Interviewer: The target is a zinc finger CGNR domain-containing protein from Actinomycetes, possibly just one domain of it: MDVQVRPMPMDTLVELVNGWGAEPRRAGARSDVPARAGHVHGAGLPRDLADRLTDADLVAFADLVFAIFDLPTTAERVGRISALLAGLTVRPDLVIDDGGGDGDGGGGVRVRPVWRTTADDALLAAALLALRDQLTGRDPGRLGICVDGGCADVYVDVSPAGRRRFCSVQCQNRARAADYRRRLRAAR

The starting design is a 63-residue minibinder: MISPAELDELLERLEAVAFHRSKDDRGLKELARAFRRVRATGSPDDVAVFERLLAELERRIAA

Here is the predicted structure of the unmutated complex.
């Protein structure tokens, strides 16, 4: 257990899943290779380990996390996350940082919490810890997959009411236009 | 095997239904999941499952 990880920022997690996941890519007709460095360097794992991630690692990761979002209930999502965490070697730890201290004899020690895991578990651990934090937060139901059929992007609903159904305004507008066309055909 | 034109028709109908449903609607989630299977496989069995779910939700929005 020689690797420090932190909970992945949720926007980074969403970008990785939508950029590398088979379902978001197929639905959005994405053919380009996603940019790797910007996403993985902010993912909550050491830079040297992030640099060693392969495209296959990212696809496997993204598909696994997509499957969590695709579960229909919070209880099922919790159960899946719990089961995945039980399969990892991850535990809490403390580290001492020397930066920022200005005392001589008393020391300016800073203590911060970290998670320790193995190199092989690091990416998934960072993501599962982020999802764990998200689900214990204000509203566990805010994890979603866009309901537009031309999209399968995952999202976190940050709206005040928590009632988003679409990953973006663009997808919502497509659905509105489709409903409008349906109503016009029915009036004929 | 479903044609591209047939797939576009089903997509249009799905999007119309999706506009009226909340994200917590299990029927809409099931419908969206079924559409992803139709897009992936194109098989007649997957299309039949999707159309059954779609027709049910379309009945609920008819006025």
């Amino acid at each position: 257990m020689d690797v420090q990880v932190r909970p992945m920022p949720m926007d980074t997690l969403v970008e990785l899943v939508n950029g590398w996941g088979a379902e978001p890519r197929r639905a959005g007709a994405r053919s380009d290779v996603p940019a790797r460095a910007g996403h993985v360097h902010g993912a909550g794992l050491p830079r040297d380990l992030a640099d060693r991630l392969t495209d296959a690692d990212l696809v496997a990761f993204a598909d696994l996390v997509f499957a969590i979002f695709d579960l229909p209930t919070t209880a099922e999502r919790v159960g899946r996350i719990s089961a995945l965490l039980a399969g990892l070697t991850v535990r809490p730890d403390l580290v001492i940082d020397d930066g920022g201290g200005d005392g001589d004899g008393g020391g300016g020690v800073r203590v911060r919490p970290v998670w320790r895991t193995t190199a092989d578990d690091a990416l998934l651990a960072a993501a599962l810890l982020a999802l764990r934090d998200q689900l214990t937060g204000r509203d566990p139901g805010r994890l979603g997959i866009c309901v537009d059929g031309g999209c399968a992007d995952v999202y976190v609903d940050v709206s005040p009411a928590g009632r988003r159904r679409f990953c973006s305004v663009q997808c919502q507008n497509r659905a509105r236009a489709a409903d409008y066309r349906r109503r016009l055909r029915a009036a004929r | 095997m479903i044609s591209p034109a047939e797939l576009d028709e089903l997509l249009e109908r799905l999007e119309a239904v999706a506009f009226h449903r909340s994200k917590d609607d299990r029927g809409l989630k099931e419908l969206a999941r079924a559409f992803r299977r139709v897009r992936a496989t194109g098989s007649p069995d997957d299309v039949a499952v999707f159309e059954r779910l779609l027709a049910e939700l379309e009945r609920r929005i008819a006025a």

Where do they meet?

Designer: The binder's first two helices and their connecting loop lie against the target's V147 to G150 loop, its R165 loop and a helix running through R174 and D179. The second binder helix also reaches target E23 and D70. Every structure and binding effect here is a computer prediction, not a measurement.

Interviewer: Each trial mutates the parent, the best binder so far. What about R21->M, in the connecting loop, where the arginine's backbone hydrogen-bonds to target R165?

Designer: It is superior by the score and becomes the parent. M21 keeps the bond, which needs no particular side chain. Removing a positive charge near the target's arginine may be what helps.

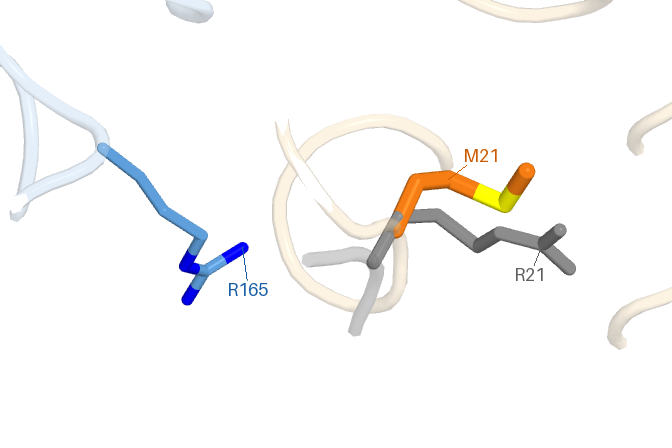
R21->M beside target R165, with the old side chain gray, the new one orange and target residues blue. Only one of the repeated predictions is pictured each time, with dashes for its possible hydrogen bonds; only those that persist from model to model count as bonds in the text.

Interviewer: In the first helix, E15 forms a salt bridge with target R174 and touches A175, but also lies against D148, a like charge. What does E15->R do?

Designer: The result is far superior by the score, and it carries forward. R15 pairs with target D148 and rests against R174 and A175. One close like charge replaces another, so I infer that complementing D148 matters more than complementing R174.

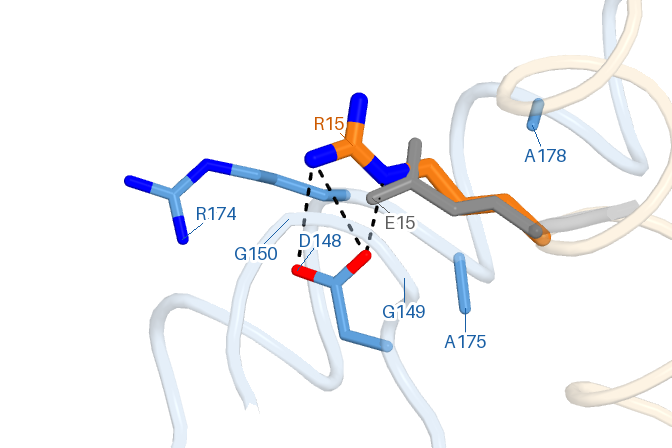
E15->R among target D148, G149, G150, R174, A175 and A178.

Interviewer: And R33->F in the second helix? The arginine bonds to target D70 through both its backbone and its acidic side chain.

Designer: By the score that is inferior, so R33 stays. Phenylalanine finds no lasting contact, probably because its ring can supply neither the charge nor the hydrogen bond that D70 accepts.

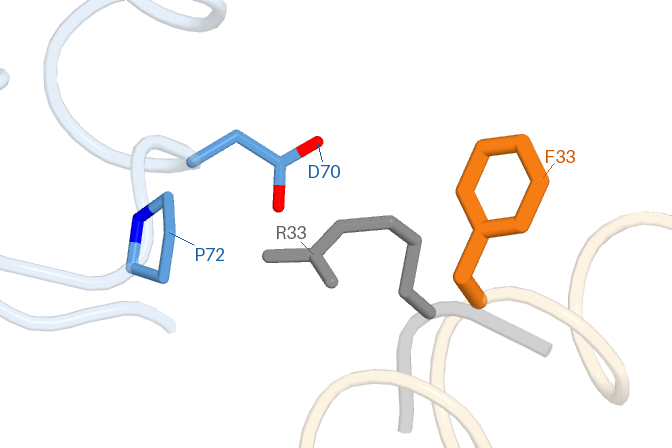
R33->F near target D70 and P72.

Interviewer: Take H20->R with A32->M. H20, ending the first helix, hydrogen-bonds to target D179 and R182. A32, in the second, has no persistent contact.

Designer: The pair is superior by the score, and both join the parent. R20 makes a salt bridge with target D179, despite the nearby R182 and R183, while M32 reaches target V147. Either the charge pair or the added hydrophobic contact could explain the gain.

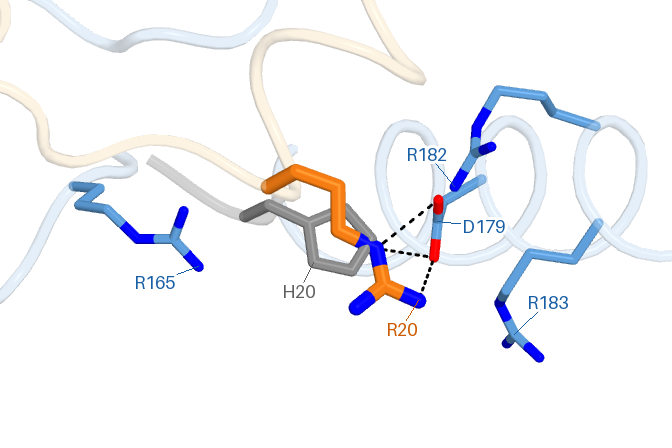
H20->R with target R165, D179, R182 and R183.

Interviewer: What about R15->E plus F19->E? R15 pairs with target D148. F19, also in the first helix, lies across target A175, R176 and D179, and its backbone bonds to R165.

Designer: Far inferior by the score, so the parent stands. Each glutamate sits by a target aspartate, E15 by D148 and E19 by D179, and binder E12 loses its salt bridge to target R181. Repulsion is a likely cause, though this trial cannot divide the blame.

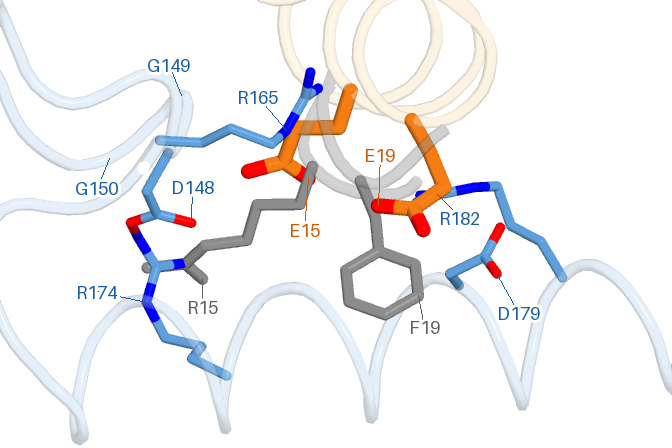
R15->E and F19->E with target D148, G149, G150, R165, R174, D179 and R182.

Interviewer: L11 in the first helix covers target G149 and G150, and F35 in the second also touches G149. How do L11->F and F35->Y fare?

Designer: They give a design far inferior by the score, and both are dropped. Y35 adds a hydrogen bond to the target's G149 backbone, but F11 has no stable contact and binder R39 loses its own bond to G149. Glycines let a partner come very close, so extra bulk at either position may spoil the fit.

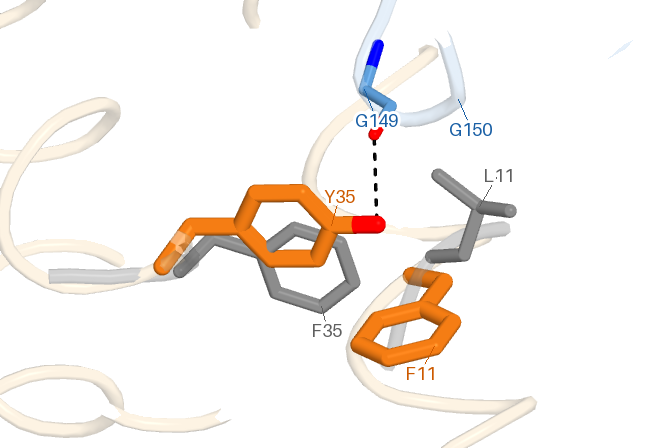
L11->F and F35->Y beside target G149 and G150.

Interviewer: Back in the loop, M21 has its backbone bond to target R165. What happens with M21->S?

Designer: The score is essentially unchanged, and M21 remains. Serine makes the same bond. That two such different neutral residues serve equally suggests the earlier gain comes from losing arginine, more than from adding methionine.

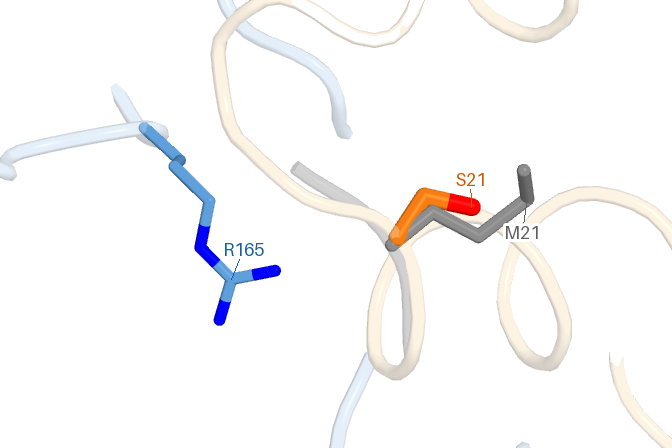
M21->S beside target R165.

Interviewer: And L14->M, where the leucine in the first helix rests on target G149?

Designer: It comes out about level by the score, so the parent keeps L14. Methionine touches the same glycine, and these similarly sized hydrophobic side chains seem interchangeable here.

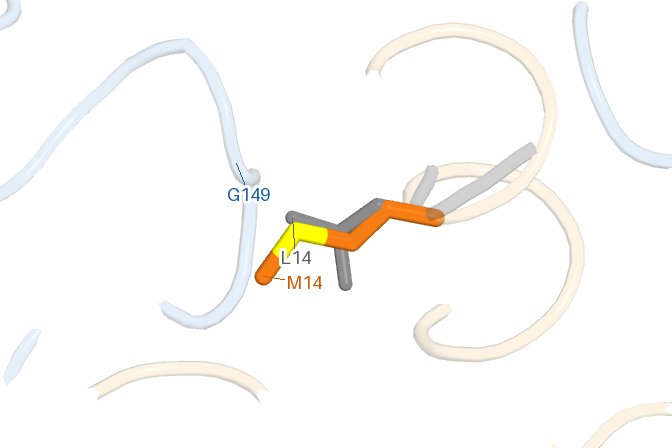
L14->M beside target G149.

Interviewer: Out in the third helix, I61 touches target R182. What does I61->V do?

Designer: The score hardly moves, and I61 stays. The shorter valine no longer keeps contact with the target, which suggests this peripheral interaction contributes little.

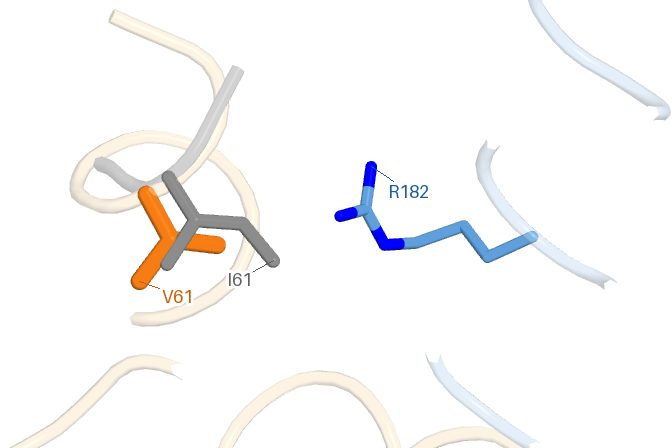
I61->V near target R182.

Interviewer: Consider F19->E with R36->Y. F19 lies on the target helix around A175. R36, in the second helix, touches target E23 and F66 and forms a salt bridge with D70.

Designer: That combination is far inferior by the score and is set aside. The prediction cannot place the binder reliably, so I have no new contacts to describe. Losing both the ring's packing and a charge pair could be responsible.

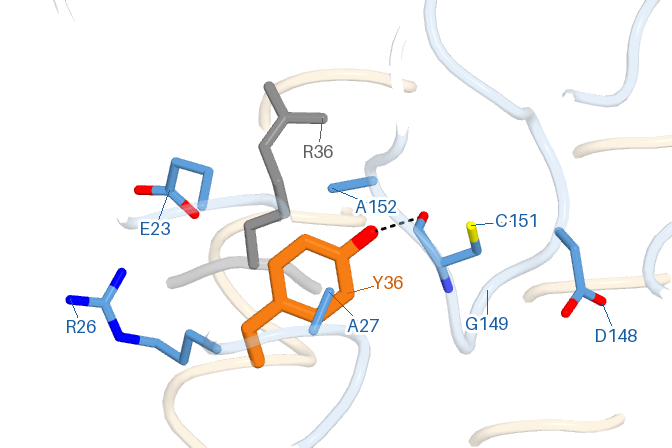
R36->Y with target E23, R26, A27, D148, G149, C151 and A152.

Interviewer: What about A18->S with F19->R? Both original residues bond to target R165 through their backbones. A18 also touches target V147, and F19 covers A175, R176 and D179.

Designer: By the score, the variant is far inferior, and neither mutation is kept. The backbone bonds survive, and S18 adds one to target V147. R19 touches the same residues as the ring but brings positive charge next to target R176. That repulsion may cost, as may a polar serine against valine.

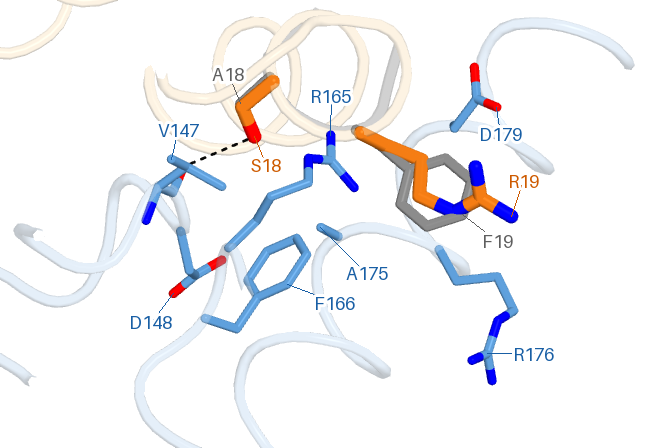
A18->S and F19->R with target V147, D148, R165, F166, A175, R176 and D179.

Interviewer: M32 sits against target V147. How does M32->R compare?

Designer: It is inferior by the score, so methionine stays. Arginine still touches V147 and hydrogen-bonds to the backbones of target C146 and C151. However, binder L28 loses target V147 and binder F35 loses target G149. The new bonds apparently do not repay the disturbed hydrophobic packing.

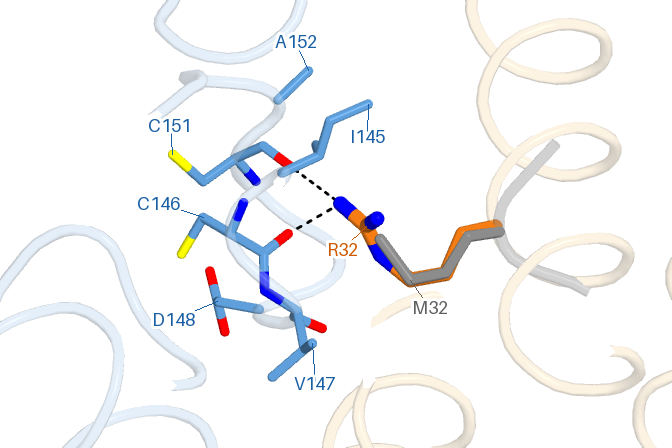
M32->R with target I145, C146, V147, D148, C151 and A152.

Interviewer: And R36->L alone, replacing the arginine that spans target E23, F66 and D70?

Designer: The score rates it inferior, and R36 is retained. Leucine only grazes target E23, and the salt bridge is gone. Reaching this acidic patch probably takes a long, positive side chain.

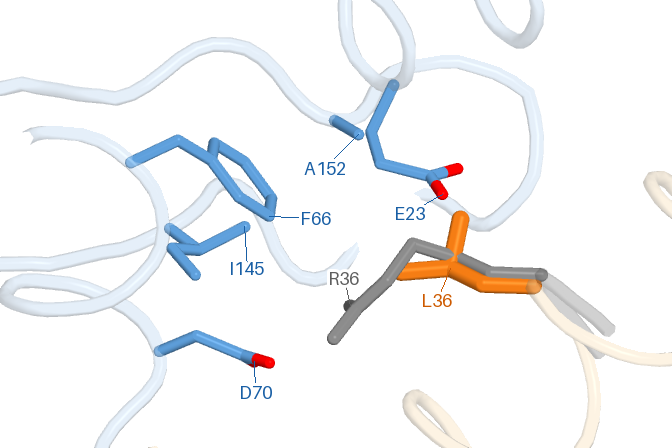
R36->L with target E23, F66, D70, I145 and A152.

Interviewer: Take R20->D with M21->D. R20 pairs with target D179, and M21 has the backbone bond to target R165.

Designer: This is far inferior by the score, leaving the parent in place. No dependable binding arrangement emerges. An aspartate at 20 would face target D179 and might repel it, but I cannot separate that from the mutation at 21.

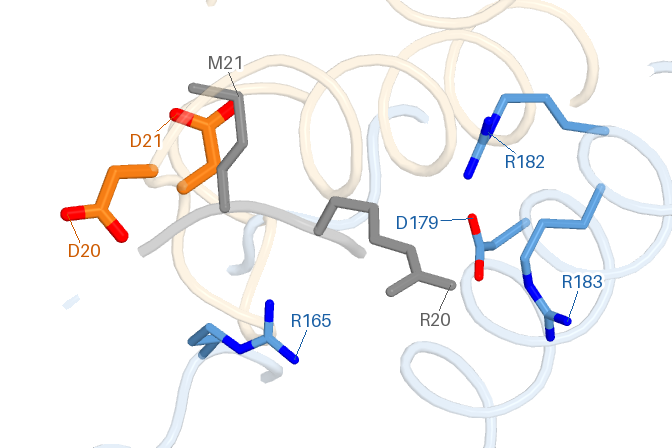
R20->D and M21->D, laid onto the parent's pose, with target R165, D179, R182 and R183.

Interviewer: What does R15->E do by itself? The arginine pairs with target D148 and lies along R174, A175 and A178.

Designer: Alone, it is far inferior by the score, so R15 stays. Glutamate loses that packing and sits near D148, while binder E12 lets go of target A178 and R181. This mirrors the earlier gain, and shows that the reversal can do major harm without F19->E.

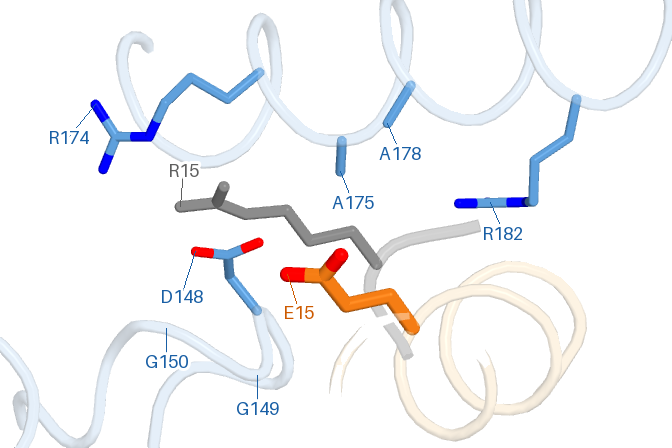
R15->E with target D148, G149, G150, R174, A175, A178 and R182.

Interviewer: And F19->L with M32->L? F19 covers target A175, R176 and D179, and M32 touches target V147.

Designer: The two leucines are inferior by the score and are not adopted. Both preserve those contacts, and L19 adds target F166, though binder A16 loses target A178 and binder R20 lies less closely on D179. Side-chain shape may matter, but the contacts offer no clear explanation.

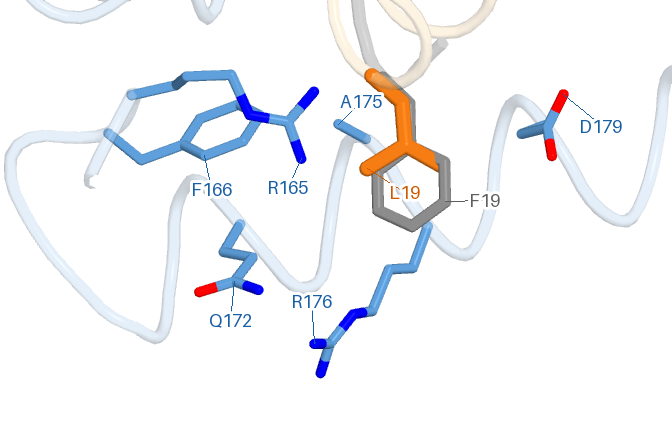
F19->L with target R165, F166, Q172, A175, R176 and D179.

Interviewer: Which design is best overall?

Designer: The one carrying E15->R, H20->R, R21->M and A32->M. It is far superior to the start by the score, with a confidently predicted interface: MISPAELDELLERLRAVAFRMSKDDRGLKELMRAFRRVRATGSPDDVAVFERLLAELERRIAA

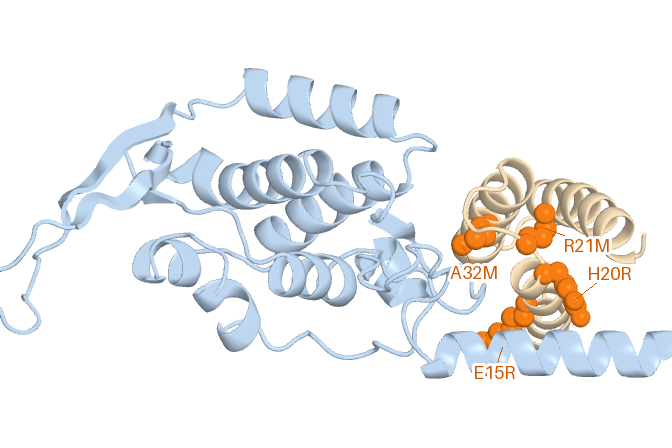
The final complex, with the target pale blue, the binder pale orange and side chains that differ from the start as orange spheres.

Interviewer: So what does this target want from a binder?

Designer: The predictions favor arginines facing its acidic residues. The clearest case is binder R15 at target D148, followed by binder R33 and R36 at target D70. Binder R20 at target D179 fits the pattern, though it is never tested alone.

They also favor close hydrophobic cover of the target's V147 to G150 loop, from binder L11, M32, F35 and either leucine or methionine at 14. Phenylalanine looks preferable at binder 19, against the target helix, although every substitution there comes with another mutation. Binder 21 contributes through its backbone and suits neutral methionine or serine, while 61 tolerates a shorter side chain.

The predictions argue against acids facing target D148 or D179, hydrophobic replacements for the arginines at target D70, a charge at binder 19 or 32, and enlarging binder 11 and 35 together. An extra hydrogen bond is no sure gain when the packing around it suffers.